# Side-chain chemistry at a minibinder interface with LYR motif-containing protein 9

A helical surface that mixes aromatic rings with acidic and basic side chains poses a chemical problem: a binder must cover the nonpolar parts without leaving nearby charges stripped of water and unpaired. The site considered here, on LYR motif-containing protein 9 from Chlamydomonadales, is such a surface.

Target sequence: MSAPSTALALYRELLRQTKSLPKSTQTYYRHHIRQHYNSHRDEADPERVQHMLERARQDAQWILRKYAPK

Starting minibinder, 81 residues: SEKEVRKIGEKILSAIKSGDEKAANKAVDAFIKLVKQAKDPILLDFKFFNVMDEAADAVYDDPKGMAVFNKARNKFYEEAQ

Computed backbone of the complex, before any changes:
Amino acid sequence: MSAPSTALALYRELLRQTKSLPKSTQTYYRHHIRQHYNSHRDEADPERVQHMLERARQDAQWILRKYAPK
Amino acid sequence: SEKEVRKIGEKILSAIKSGDEKAANKAVDAFIKLVKQAKDPILLDFKFFNVMDEAADAVYDDPKGMAVFNKARNKFYEEAQ
């Protein structure tokens, strides 16, 4: 419950951010985001959810820095 | 290769779960080498993130494992750019 609402908002934002990436990279990133969401959607512990979301945000920021056009 | 990537990922996870910083650094270095050689490295970046997700879940309440986890993750962030 808490994970789906907060996590869903993050994953939707990450999907919007993929538009700054090269087209082939967008396809892989969208697939990764969806798989990550699905694999963790049932986590009920709020503290674990928060740590998971923070890692996902950091990983996404790192990917965007590495692959986004200058 | 896919088999080599999976084997190195398993070594990273095992080293973090056992709190073995030397083994973790060695395995992460090997993974970074594959990332830097890859034609399409983003696939390997995602595989690393998946391994680290599994590691974080495994060592969540383990301060020694978590310390190795954080160092391994930071090493990748700094060196696989």

All structures and binding effects described here are computed, and none is measured. Mutations always refer to the binder, and each trial is compared with the parent sequence, the best design up to that point.

## Helix 3 and the loops

In trial 1, predicted binding after p.Asp40Gln and p.Asn50Ser is about unchanged. Loop residue Asp40 only grazes target Tyr28, whereas Gln40 lies against it and forms a hydrogen bond. On helix 3, Ser50 gives up a marginal contact with target His32. Neither mutation is kept.

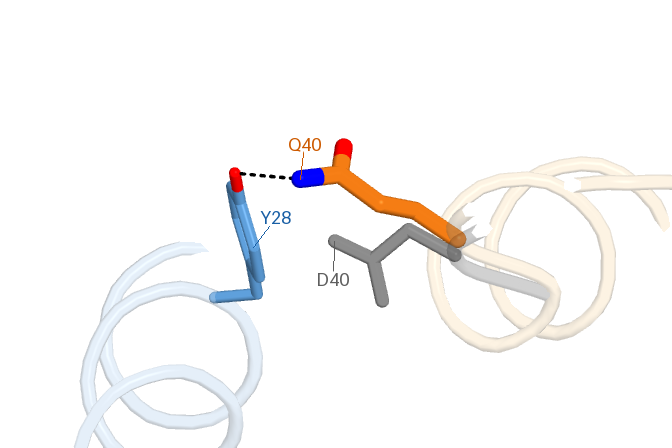
Position 40 in p.Asp40Gln beside target Tyr28, with the old side chain gray, the new one orange and target residues blue. Each close-up shows one of several predicted models, with close polar atoms joined by dashes; the text counts only contacts that most of the models share.

Trial 2 combines p.Leu43Val and p.Tyr60Trp, which according to the model probably do not alter affinity. Val43 on helix 3 still meets target Tyr28. Loop residue Trp60 covers target Glu47, Arg48 and His51 as tyrosine does, but lacks its hydrogen bond to Glu47. The parent sequence stands.

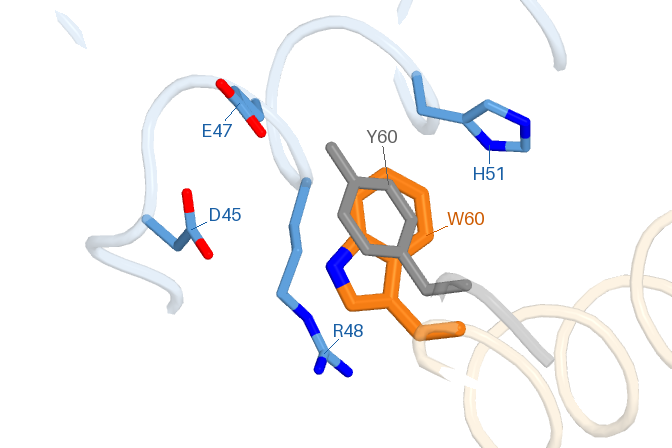
The p.Tyr60Trp site with target Asp45, Glu47, Arg48 and His51.

Next to the parent sequence, the p.Asn50Ser and p.Gln81Glu variant of trial 3 is predicted to bind about equally well. Ser50 again has no stable partner. Terminal Glu81 stays against target Trp62 and reaches target Lys66, but forms no salt bridge despite the opposite charges.

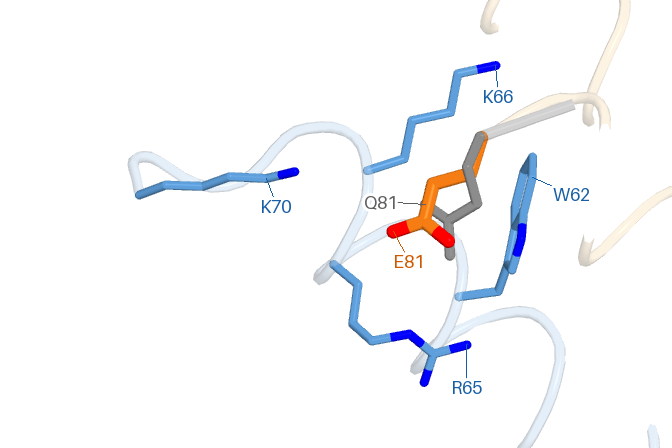
The p.Gln81Glu site with target Trp62, Arg65, Lys66 and Lys70.

For p.Asp45Phe and p.Asp53Gln in trial 4, computed affinity is greatly diminished. Both remove acids from helix 3. Phe45 loses the salt bridge to target Lys66 and the hydrogen bond to target Tyr67, while Gln53 still bonds to target His36 but loses the salt bridge to target Arg55. Binder Pro41 and Ile42 also shed contacts. Lost charge pairing is a plausible cause, though neither mutation is isolated.

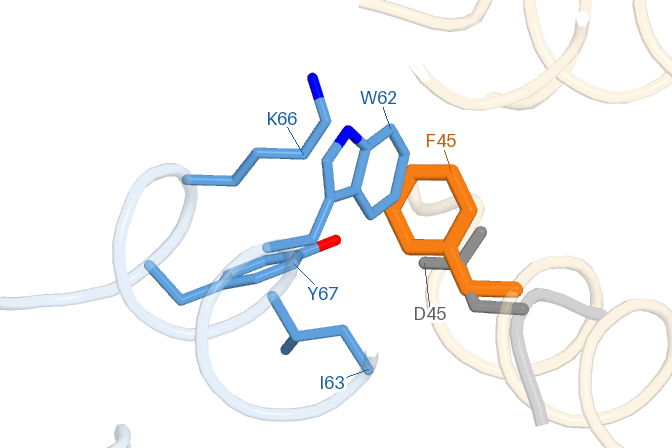
The p.Asp45Phe site with target Trp62, Ile63, Lys66 and Tyr67.

## Around target Trp62

In trial 5, p.Asp57Glu and p.Tyr77Trp are predicted to leave binding much as it is. The longer Glu57 on helix 3 forms salt bridges with target Arg48 and Arg55 but approaches the like charge of target Glu43. On helix 4, Trp77 stays against target Trp62 while losing hydrogen bonds to target Gln58 and Asp59. Gains and losses may cancel.

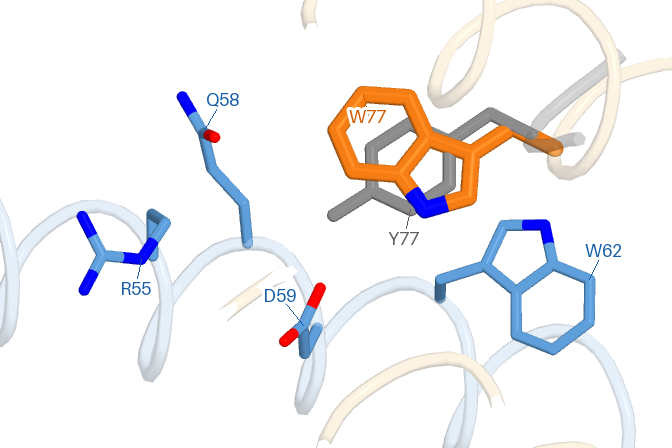
The p.Tyr77Trp site with target Arg55, Gln58, Asp59 and Trp62.

Modelled binding after p.Leu43Ile and p.Phe49Tyr, in trial 6, appears unchanged. Ile43 retains the contact with target Tyr28. Tyr49 on helix 3 rests against target Asp59, Trp62 and Ile63 like phenylalanine, with no new bond from its hydroxyl. Binder Asp53 loses its hydrogen bond to target His36.

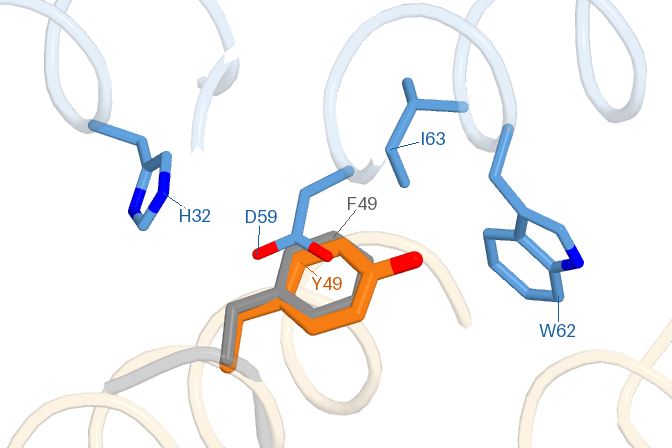
The p.Phe49Tyr site with target His32, Asp59, Trp62 and Ile63.

According to the model, p.Leu43Lys and p.Tyr77Phe in trial 7 probably do not shift affinity. Lys43 still leans on target Tyr28. Phe77 loses the hydrogen bonds to target Gln58 and Asp59 but keeps its packing and backbone bond with target Trp62, suggesting that the ring matters more than the hydroxyl.

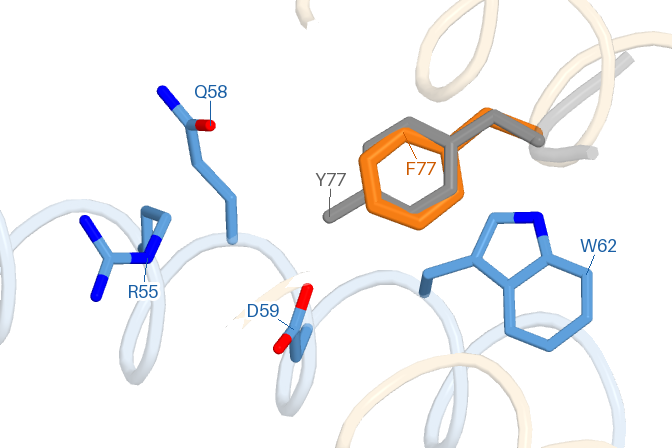
The p.Tyr77Phe site with target Arg55, Gln58, Asp59 and Trp62.

Relative to the parent sequence, the p.Ala56Met and p.Ala80Ile variant of trial 8 is predicted to bind far worse. Met56 on helix 3 keeps its contact with target Arg55 and reaches target His51. In the terminal loop, Ile80 loses the backbone hydrogen bond to target Lys66. Binder Ile42 and Asp45 also disengage from target Ile63, so added bulk at one or both sites may disturb how the helix sits.

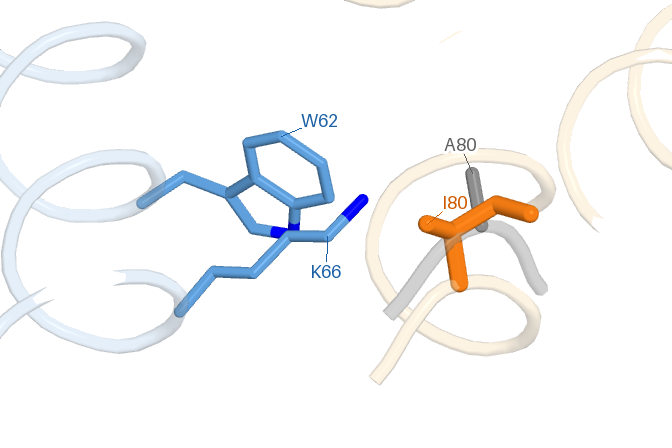
The p.Ala80Ile site with target Trp62 and Lys66.

## The ends of the interface

With p.Ile42Leu and p.Leu43Tyr in trial 9, computed affinity is roughly retained. Early in helix 3, Leu42 keeps isoleucine's contacts with target Thr25, Tyr28 and Tyr67 but misses target Ile63. Tyr43 only brushes target Tyr28, so the added ring supplies no close aromatic packing.

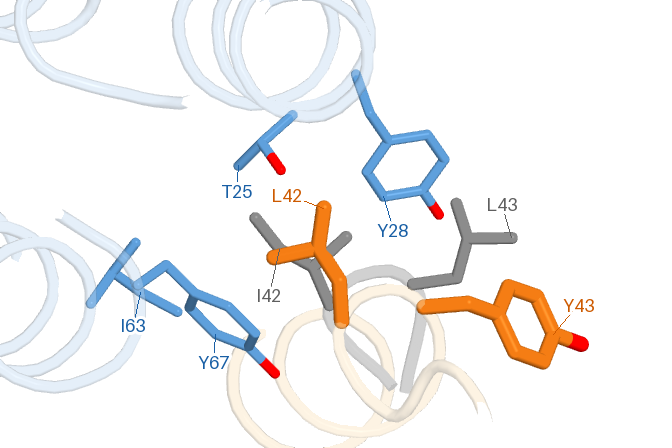
The p.Ile42Leu and p.Leu43Tyr sites with target Thr25, Tyr28, Ile63 and Tyr67.

In trial 10, p.Leu43Arg alone is predicted to leave binding essentially unchanged. Arginine lies against target Tyr28 as leucine does. Its hydrocarbon stem may provide the contact while the charge stays in water.

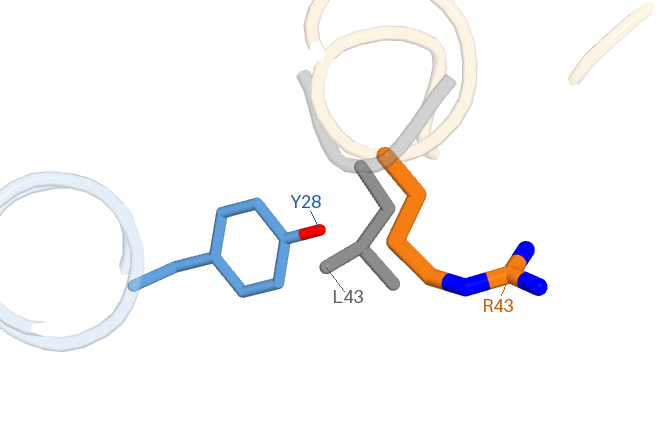
The p.Leu43Arg site with target Tyr28.

Predicted binding after p.Tyr60Trp alone, in trial 11, appears unchanged. The indole covers target Glu47, Arg48 and His51. Tyrosine's hydrogen bond to that glutamate disappears, as does the contact between binder Ala56 and target Arg55, so neither seems essential here.

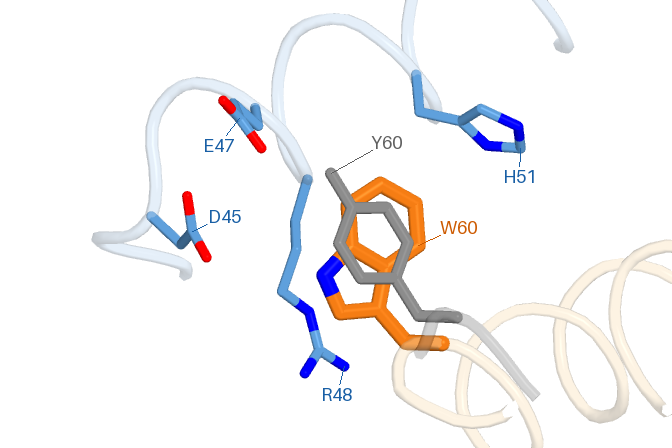
The p.Tyr60Trp site with target Asp45, Glu47, Arg48 and His51.

The model indicates that p.Ala80Leu, in trial 12, probably does not alter affinity. Leu80 stays against target Trp62 but loses the backbone bond to target Lys66. That loss alone is therefore unlikely to explain trial 8, leaving Met56 or isoleucine's branched shape as candidates. The starting design is still the parent sequence.

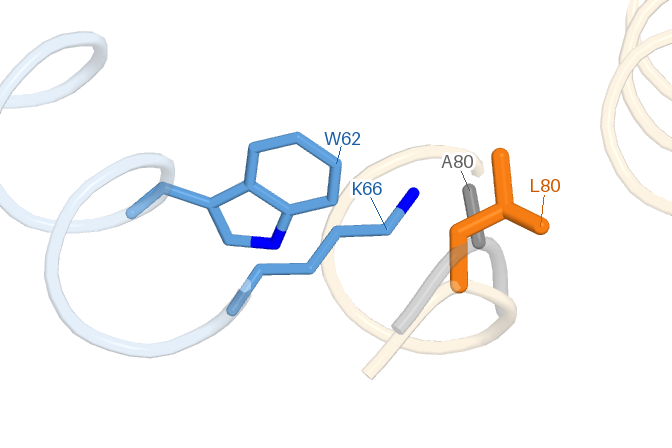
The p.Ala80Leu site with target Trp62 and Lys66.

## The nonpolar face of helix 3 and its polar neighbours

Next to the parent sequence, the p.Phe49Trp and p.Tyr60Phe variant of trial 13 is predicted to bind better. The larger Trp49 retains target Asp59, Trp62 and Ile63 and extends to target His32. Phe60 keeps its packing without the hydrogen bond to target Glu47, while target Arg48 gains a salt bridge with binder Asp61 and a backbone hydrogen bond with binder Asp57. Either region could supply the gain, and both mutations are carried forward.

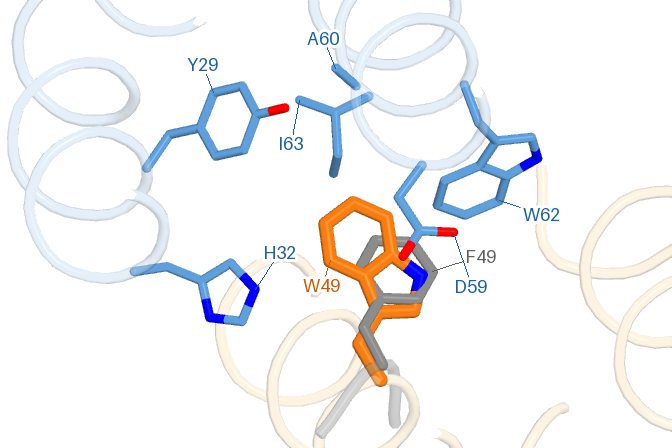
The p.Phe49Trp site with target Tyr29, His32, Asp59, Ala60, Trp62 and Ile63.

For p.Leu43Ile in trial 14, computed affinity improves, and the mutation is kept. Both isomers contact target Tyr28, but binder Asp45 and Phe46 now regain target Ile63, and binder Trp49 exchanges target Trp62 for target Ile33. Since the same mutation brings no gain alongside Tyr49 in trial 6, its benefit may depend on the surrounding side chains.

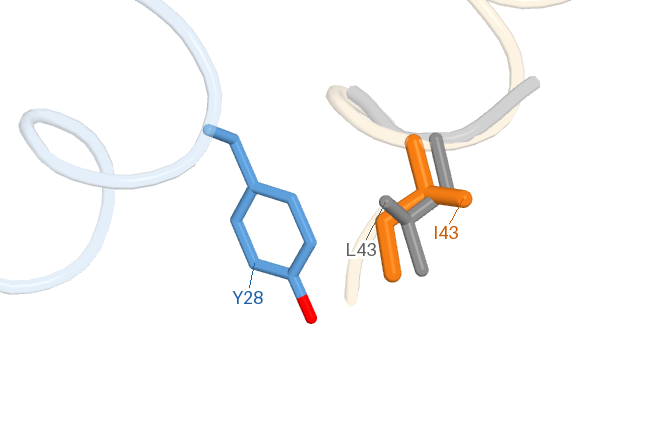
The p.Leu43Ile site with target Tyr28.

In trial 15, p.Arg73Gln and p.Gln81Phe are predicted to weaken binding severely and are discarded. In the parent sequence, Arg73 on helix 4 forms a salt bridge with target Asp59 and hydrogen bonds with target Gln58 and the backbone of target Arg55, while binder Gln81 hardly engages. The variant cannot be placed reliably, so its contacts are unknown. Removing the arginine is the likelier cause, but it is not tested alone.

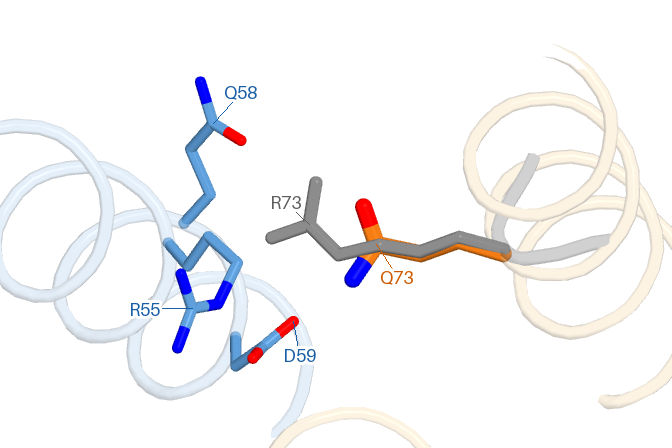
The p.Arg73Gln site, with the variant laid onto the earlier design's pose, beside target Arg55, Gln58 and Asp59.

Predicted binding after p.Phe46Leu and p.Asn70Tyr, in trial 16, is improved, and both join the parent sequence. Leu46 on helix 3 keeps phenylalanine's contacts with target Tyr28, Tyr29 and His32 but not target Ile63. Binder Trp49 now reaches target Tyr29, perhaps using the freed space. On helix 4, Tyr70 hydrogen-bonds to target His51, where asparagine has no lasting contact. The contributions cannot be separated.

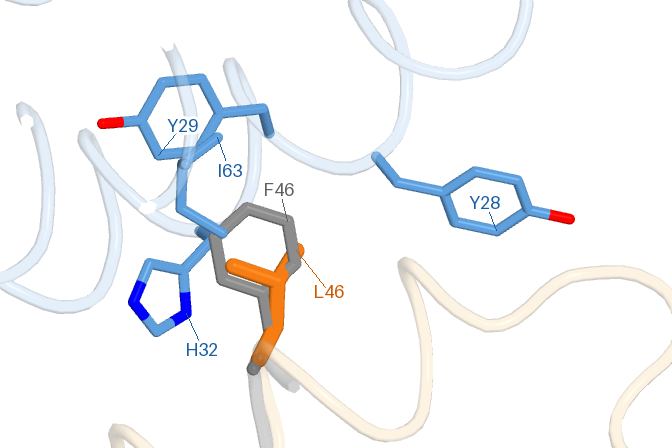
The p.Phe46Leu site with target Tyr28, Tyr29, His32 and Ile63.

According to the model, p.Ile42Leu in trial 17 probably does not change affinity, and it is not adopted. Leu42 again loses target Ile63 while keeping the backbone bond to target Tyr67. Binder Leu46 picks up the lost contact, which may compensate.

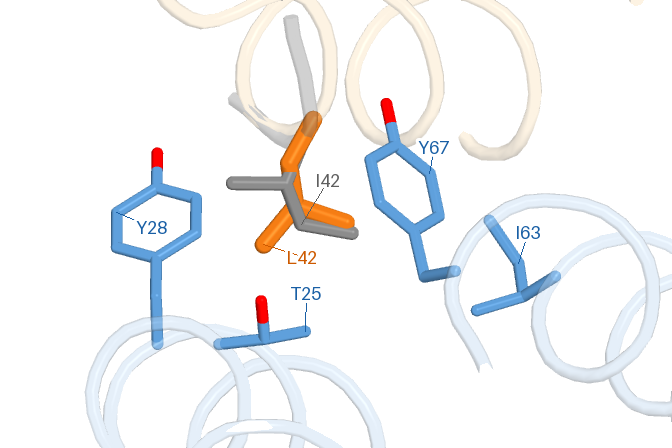
The p.Ile42Leu site with target Thr25, Tyr28, Ile63 and Tyr67.

Compared with the parent sequence, the p.Leu46Gln and p.Ala56Leu variant of trial 18 is expected to bind far worse. No trustworthy binding geometry emerges, so only the old contacts offer clues. Glutamine would put a polar amide against target Tyr28, Tyr29 and His32, and leucine could crowd target Arg55 where alanine fits. Either could be responsible.

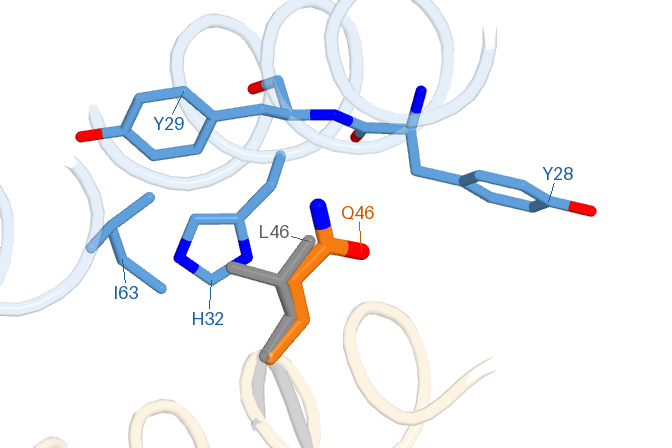
The p.Leu46Gln site, with the variant laid onto the earlier design's pose, beside target Tyr28, Tyr29, His32 and Ile63.

In trial 19, p.Asp57Asn is predicted to weaken binding and is not kept. Asn57 preserves the backbone hydrogen bond to target Arg48 but loses the salt bridge to target Arg55. Because the amide is nearly the same size as the acid, the charge probably matters, although contacts also shift elsewhere.

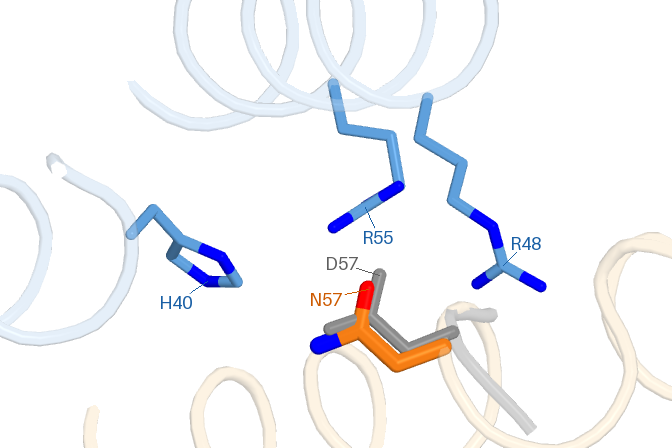
The p.Asp57Asn site with target His40, Arg48 and Arg55.

## The whole interface

The best design is that of trial 16, carrying p.Leu43Ile, p.Phe46Leu, p.Phe49Trp, p.Tyr60Phe and p.Asn70Tyr. It is predicted to bind far better than the starting design, with a confidently modelled interface.

Final sequence: SEKEVRKIGEKILSAIKSGDEKAANKAVDAFIKLVKQAKDPIILDLKFWNVMDEAADAVFDDPKGMAVFYKARNKFYEEAQ

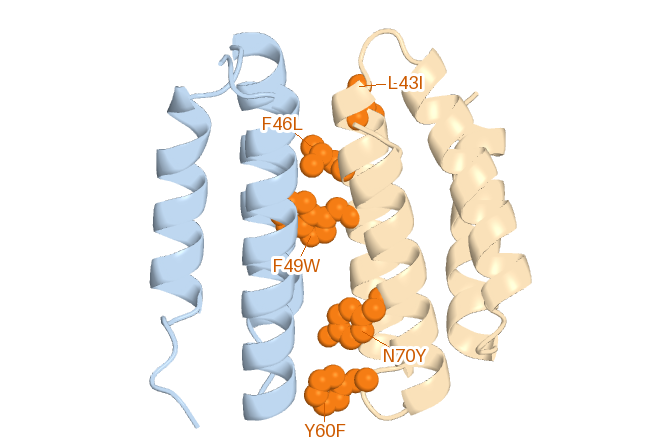
The final complex, with the target pale blue, the binder pale orange and side chains that differ from the start as orange spheres.

The predictions favor a nonpolar face on helix 3, with binder Ile42, Ile43 and Leu46 around target Tyr28, and binder Trp49 spanning target Tyr29, His32, His36 and Ile63. They also favor acids facing the target's basic residues: binder Asp45 toward Lys66, and binder Asp53 and Asp57 toward Arg55. Of these charges, only that of Asp57 is tested alone.

Binder positions 60 and 77 accept various aromatic rings, against target Arg48 and Trp62 respectively, with no apparent need for a hydroxyl. On helix 4, the favored design uses Tyr70 and Arg73 to hydrogen-bond with target His51 and Gln58. Position 43 tolerates many side chains, though isoleucine is preferred to leucine once Trp49 and Phe60 are present.

The predictions argue against neutralizing the binder's interface acids. On the less certain evidence of paired mutations, they also favor keeping Arg73, keeping position 46 nonpolar, and avoiding bulk at position 56, isoleucine at 80 and phenylalanine at 81.